The starting design is an antibody Fv modelled against a largely helical face of a putative transcriptional regulator from Paenibacillus. All structures and binding effects described here are computed, not measured.

Target sequence: MTVLNRALPEVNPSIQVIVKSNLRSFRKKNGETQDELARAIGVTRQTILKIEKNRQVPVFILAALLANHYNATIEEIFECSFN

Starting design: VH: EVQLVESGGGLVQPGGSLRLSCAASGFILSRSLMNWVRQAPGKGLEWVGEITSKSAGGTTHYAESVKGRFTISRDDSKNSLYLQMNSLKTEDTAVYYCARVNFNGGSGGGSGVSFDPWGQGTTVTVSS VL: DIVMTQTPLSLSVTPGQPASISCKSSQSLVYNDGINDLNWVLQKPGQSPQRLIYEASSRDSGVPDRFSGSGSGTDFTLKISRVEAEDVGVYYCMQDYKLYTFGQGTKLEIK

Numbering runs sequentially along each chain rather than following an antibody scheme. In CDR-L1, light-chain Asp33 forms salt bridges with target Arg24 and Arg27, and light-chain Asp37 with target Arg24 and Lys28. In CDR-H2, heavy-chain Glu50 pairs with target Lys29, and heavy-chain Ser55 hydrogen-bonds to target Glu76. In CDR-H3, heavy-chain Phe103 rests against target Asn22 and Ser25.

## Mutant 1: heavy-chain F103N, light-chain D37W

F103N removes the ring lying against target Asn22 and Ser25, while D37W replaces the carboxylate paired with target Arg24 and Lys28. Predicted binding is far weaker than for the starting design, which remains the running best. The mutant cannot be placed reliably on the target. Lost packing, lost charge pairing or the bulk of tryptophan could each be responsible.

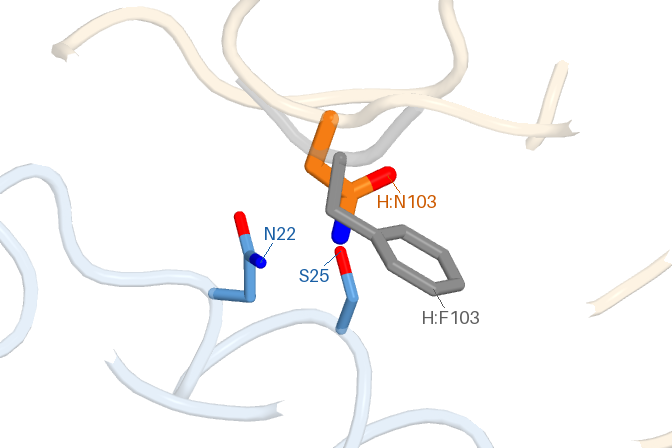
Heavy-chain F103N laid onto the starting pose, with the old side chain in gray, the new one in orange, and target Asn22 and Ser25 in blue. Only one of the repeated predictions is pictured each time, with dashes for its possible hydrogen bonds; only those that persist from model to model count as bonds in the text.

## Mutant 2: heavy-chain V113D, light-chain N32D

Aspartate replaces both heavy-chain Val113, a CDR-H3 residue with no consistent target contact, and light-chain Asn32, which leans on target Thr33. The mutant scores above the starting design and becomes the running best, carrying both substitutions forward.

Heavy-chain Asp113 hydrogen-bonds to target Ser25. Light-chain Asp32 stays against target Thr33 and adds a salt bridge to target Arg27 and a hydrogen bond to the backbone of target Gln34. Elsewhere, heavy-chain Phe103 reaches target Phe26, while light-chain Tyr31 and Glu55 lose their respective bonds to target Lys28 and Lys53. Carboxylates probably suit this basic surface, though neither substitution can be credited alone here.

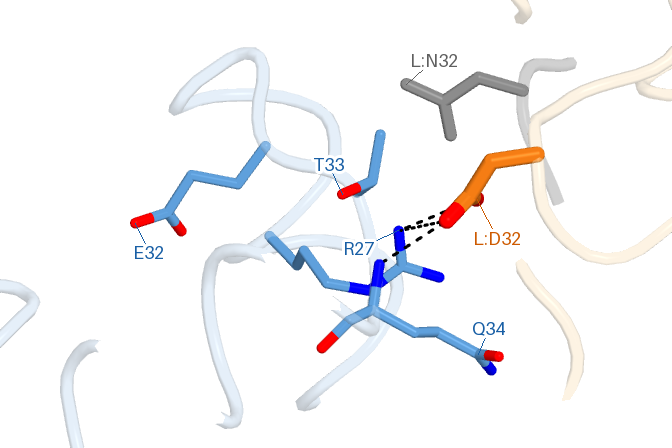
Light-chain N32D with target Arg27, Glu32, Thr33 and Gln34.

## Mutant 3: heavy-chain N104L and G108L

Two CDR-H3 residues become leucine: Asn104, which contacts target Lys20 and hydrogen-bonds to target Glu79, and Gly108, which grazes target Lys53. The pair is expected to reduce affinity sharply, and no dependable binding mode emerges. A leucine side chain cannot hydrogen-bond, and the loop may also need glycine's flexibility.

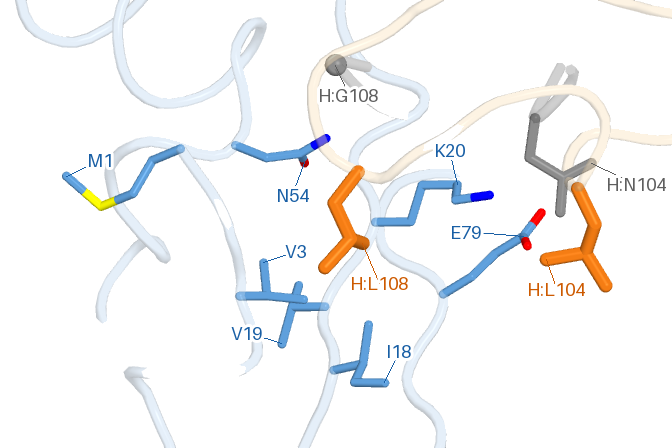
Heavy-chain N104L and G108L laid onto the earlier pose, near target Lys20, Asn54 and Glu79.

## Mutant 4: heavy-chain N104W and G108Y

Aromatic residues now replace the same asparagine, beside target Lys20 and Glu79, and the same glycine, near target Lys53. This mutant scores far below the running best, and its placement is uncertain. As with the leucines, the loop seems to resist bulk at one or both positions.

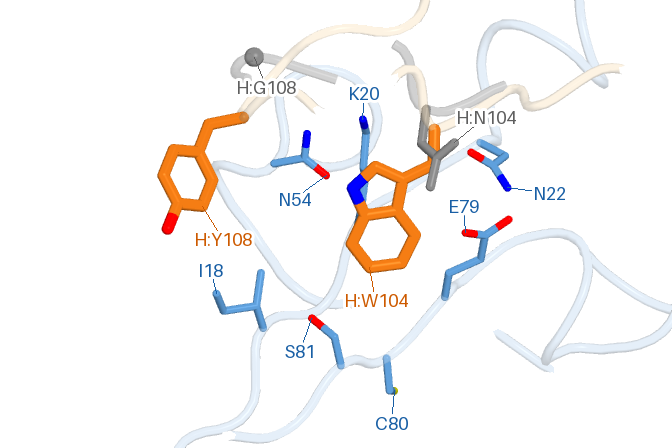
Heavy-chain N104W and G108Y with target Lys20, Asn22, Asn54 and Glu79.

## Mutant 5: heavy-chain R31N

Arg31 in CDR-H1, which only brushes target Glu76, becomes a shorter, neutral asparagine. Predicted binding is much weaker, with no well-defined complex. So slight a contact does not explain so large a loss.

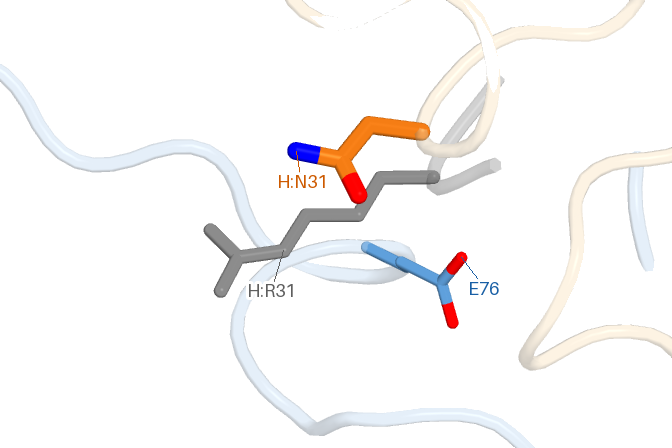
Heavy-chain R31N with target Glu76.

## Mutant 6: heavy-chain S55Y, light-chain Y100Q

Tyrosine replaces heavy-chain Ser55, which hydrogen-bonds to target Glu76 and, through its own backbone, to target Asn71. Glutamine replaces light-chain Tyr100 in CDR-L3, a hydrogen-bond partner of target Lys29. Together they are expected to reduce affinity greatly. There is no trustworthy structure to inspect, but either substitution could disrupt a polar contact.

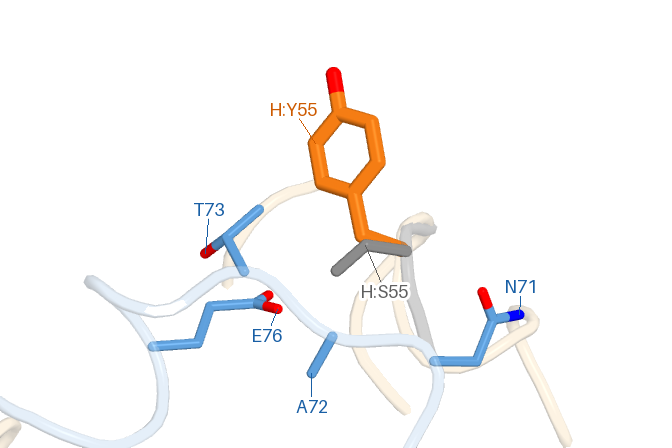
Heavy-chain S55Y laid onto the earlier pose, beside target Asn71, Ala72, Thr73 and Glu76.

## Mutant 7: heavy-chain S55I

Here the serine bonded to target Asn71 and Glu76 changes alone, to isoleucine. The result scores far below the running best and has no settled position on the target. This serine therefore matters in its own right, probably for its hydroxyl, its small size or both.

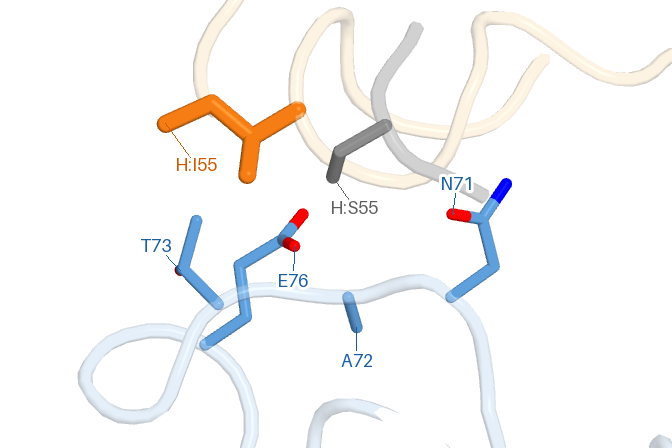
Heavy-chain S55I with target Asn71, Ala72, Thr73 and Glu76.

## Mutant 8: heavy-chain S55A, light-chain D32N

S55A removes the hydroxyl facing target Glu76 without adding bulk, and D32N neutralizes the partner of target Arg27. Predicted binding is far weaker, and the complex is again poorly defined. Both substitutions nearly preserve size, which suggests lost polar interactions rather than crowding, although their shares cannot be separated.

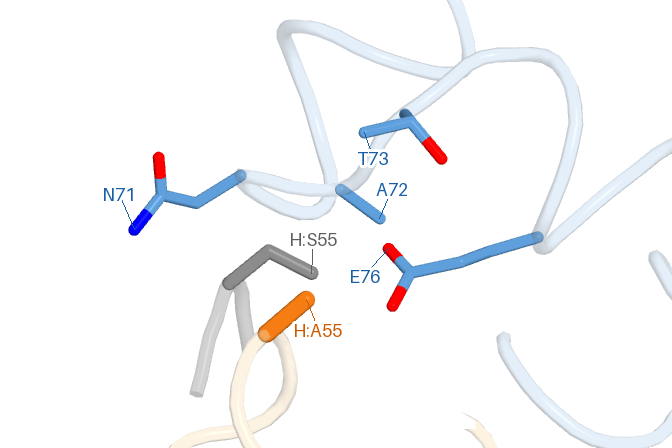
Heavy-chain S55A with target Asn71, Ala72, Thr73 and Glu76.

## Mutant 9: heavy-chain A56Q

Ala56 in CDR-H2, in marginal contact with target Asn71, lengthens to glutamine. The substitution is expected to enhance affinity and joins the running best. Heavy-chain Gln56 lies against target Phe26 and hydrogen-bonds to the backbone of target Tyr70. Glutamine likely fits because it offers both the length to pack and an amide to satisfy a backbone group.

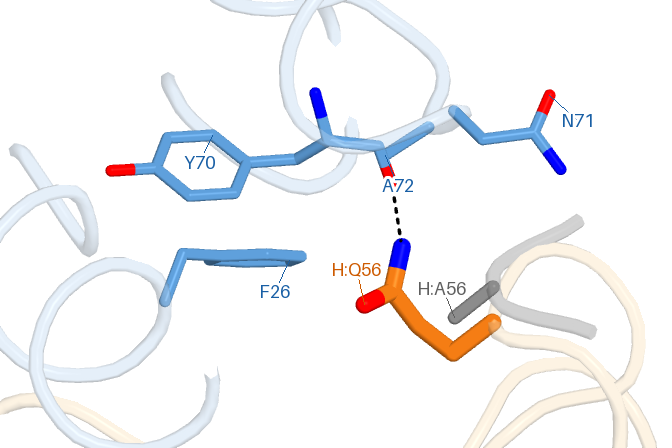
Heavy-chain A56Q with target Phe26, Tyr70, Asn71 and Ala72.

## Mutant 10: heavy-chain F103I, light-chain D33M

Isoleucine replaces the heavy-chain ring covering target Asn22, Ser25 and Phe26. Methionine replaces light-chain Asp33, which bridges target Arg24 and Arg27 but also sits near the like-charged target Glu52. The mutant scores far below the running best and yields no reliable pose. Any relief from repulsion is apparently outweighed by losing the salt bridges, the flat ring or both.

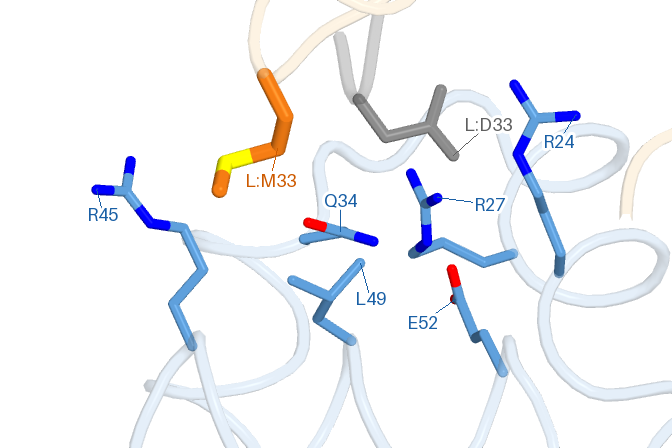
Light-chain D33M with target Arg24, Arg27, Gln34 and Glu52.

## Mutant 11: heavy-chain Q56L

Leucine takes the place of the glutamine that touches target Phe26 and bonds to the backbone of target Tyr70. Predicted binding becomes much weaker.

The leucine packs against target Phe26 and Lys29, heavy-chain Leu33 also meets that lysine, and the heavy-chain Gly109 backbone bonds to target Asn54. However, the bond to target Tyr70 is gone, as is the one between heavy-chain Ser55 and target Asn71. Added packing seems a poor exchange for these hydrogen bonds.

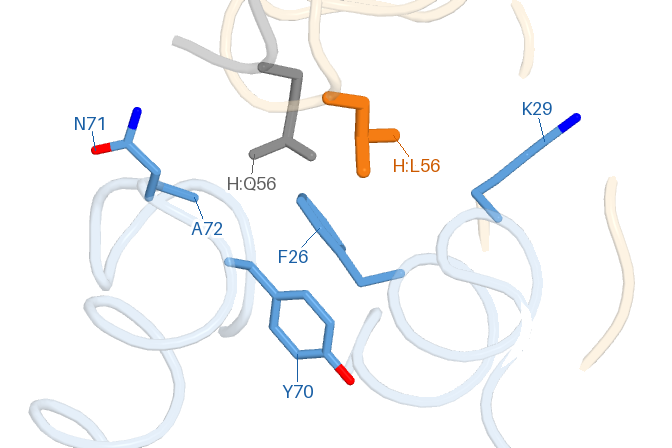
Heavy-chain Q56L with target Phe26, Lys29, Tyr70 and Asn71.

## Mutant 12: light-chain D32N and Y100R

D32N removes the charge paired with target Arg27, and Y100R puts a positive charge where tyrosine now only skims target Lys29. A large reduction in affinity is expected.

Light-chain Asn32 keeps only its contact with target Thr33, and light-chain Arg100 finds no stable partner. The Fv shifts, so that light-chain Tyr31 and Asp33 gain contacts while heavy-chain Ser55, Gln56 and Phe103 lose some. Both substitutions make the light chain more positive, which probably works against it on this basic face.

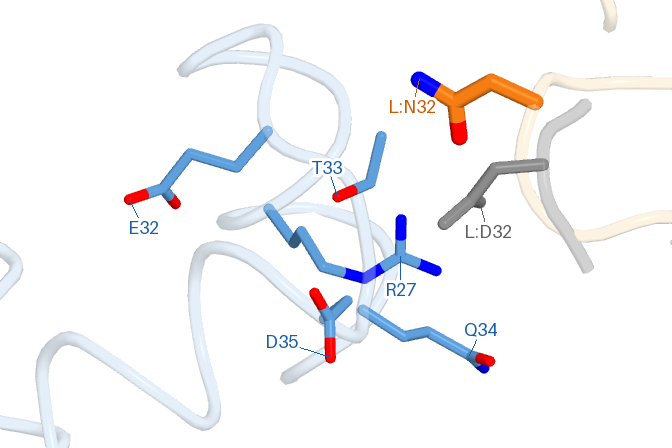
Light-chain D32N with target Arg27, Thr33 and Gln34.

## Mutant 13: heavy-chain E50Y and F103Y

Tyrosine replaces both heavy-chain Glu50, salt-bridged to target Lys29, and heavy-chain Phe103, which covers target Asn22, Ser25 and Phe26. Predicted binding is stronger, and both substitutions enter the running best.

Heavy-chain Tyr50 packs along target Lys29, and heavy-chain Tyr103 retains the old ring's contacts. Heavy-chain Leu33 and Gln56 gain packing against target Lys29 and Ala72, respectively, and heavy-chain Ser53 hydrogen-bonds to target Glu76. The old salt bridge may be dispensable because heavy-chain Asp113 pairs with the lysine in this design. Which tyrosine drives the gain is unresolved.

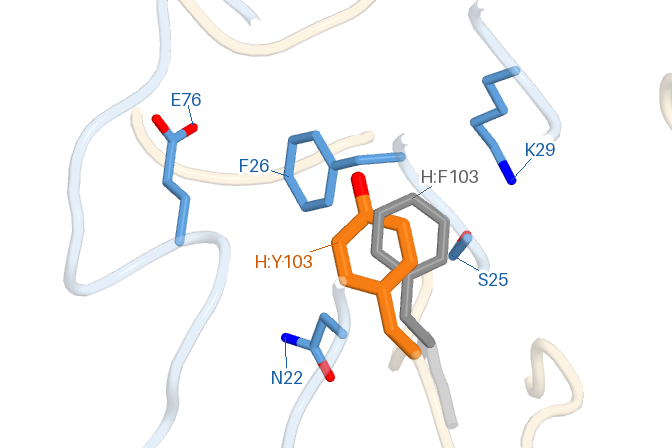
Heavy-chain F103Y with target Asn22, Ser25, Phe26 and Lys29.

## Mutant 14: light-chain Y97D

Tyr97 in CDR-L3, just within reach of target Lys28, becomes aspartate. The mutant scores below the running best. The aspartate stays peripheral and forms no salt bridge, while heavy-chain Gln56 loses its hold on target Tyr70 and Ala72. The effect may be indirect, since the local contact hardly changes.

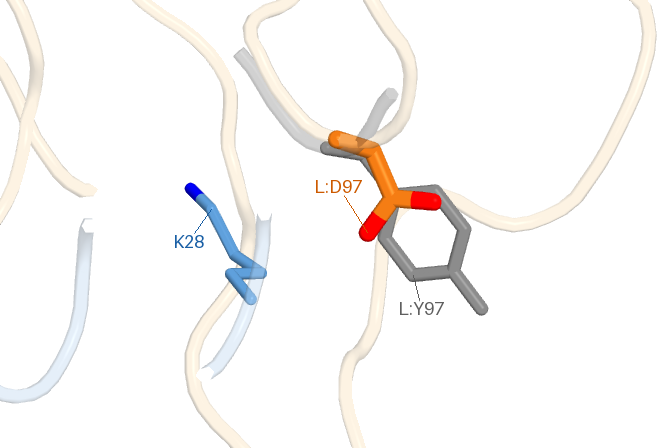
Light-chain Y97D with target Lys28.

## Mutant 15: light-chain D37W and Y97E

D37W replaces the aspartate bridging target Arg24 and Lys28, and Y97E puts an acid where tyrosine grazes that lysine. The combination is expected to reduce affinity severely, and no credible complex is modelled. Both mutants containing D37W fare badly, which suggests the aspartate is important, although it never changes alone.

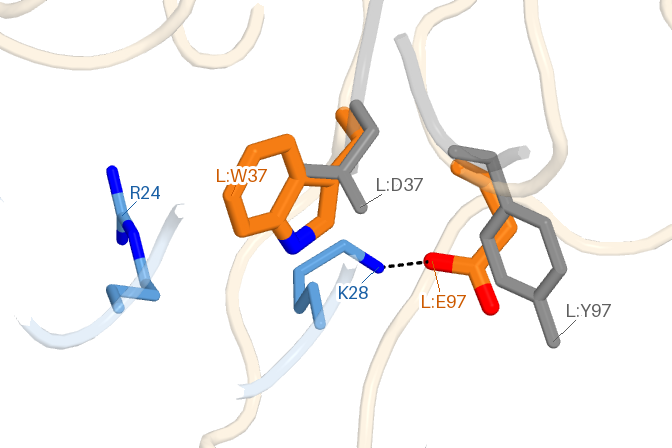
Light-chain D37W and Y97E with target Arg24 and Lys28.

## Mutant 16: heavy-chain Q56A

Heavy-chain Gln56, which contacts target Phe26 and Ala72 and bonds to the backbone of target Tyr70, returns to alanine. Predicted binding is weaker, so glutamine stays. The alanine makes a backbone-to-backbone hydrogen bond with target Asn71, and heavy-chain Ser55 settles against target Ala72, but these apparently do not replace glutamine's reach and amide.

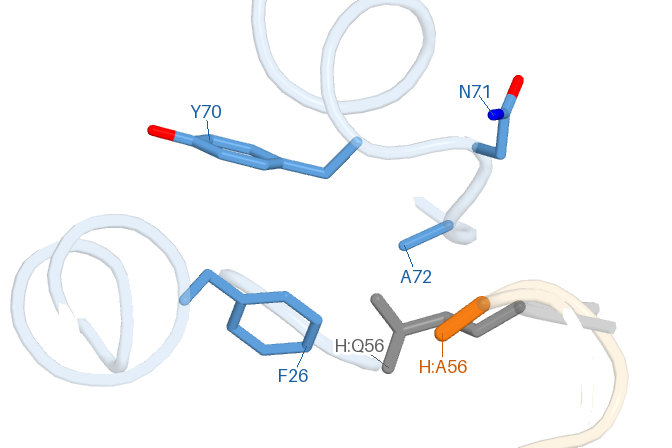
Heavy-chain Q56A with target Phe26, Tyr70, Asn71 and Ala72.

## What the predictions favor

The best design overall is mutant 13, which scores far above the start. It carries heavy-chain E50Y, A56Q, F103Y and V113D, together with light-chain N32D.

Final design: VH: EVQLVESGGGLVQPGGSLRLSCAASGFILSRSLMNWVRQAPGKGLEWVGYITSKSQGGTTHYAESVKGRFTISRDDSKNSLYLQMNSLKTEDTAVYYCARVNYNGGSGGGSGDSFDPWGQGTTVTVSS VL: DIVMTQTPLSLSVTPGQPASISCKSSQSLVYDDGINDLNWVLQKPGQSPQRLIYEASSRDSGVPDRFSGSGSGTDFTLKISRVEAEDVGVYYCMQDYKLYTFGQGTKLEIK

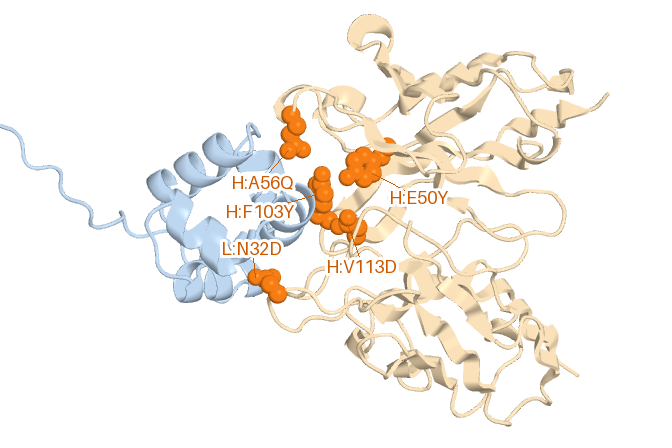
The final complex, with the target in pale blue, the binder in pale orange and the side chains that differ from the start as orange spheres.

The predictions favor a binder that meets target Arg24, Arg27, Lys28 and Lys29 with well-placed carboxylates, here aspartates at light-chain 32, 33, 37 and 96 and heavy-chain 113. They also favor aromatic packing, with heavy-chain Tyr103 over target Asn22, Ser25 and Phe26, and heavy-chain Tyr50 along target Lys29. Toward target Tyr70, Asn71 and Glu76, they prefer hydrogen-bonding side chains: a small serine at heavy-chain 55 and a longer glutamine at heavy-chain 56.

They disfavor nonpolar replacements at those two CDR-H2 positions, asparagine in place of heavy-chain Arg31, and an acid at light-chain 97, where being near a lysine is not enough. On the evidence of paired substitutions, they also argue against neutralizing the CDR-L1 aspartates, removing the ring at heavy-chain 103, replacing light-chain Tyr100, or adding bulk at heavy-chain 104 and 108.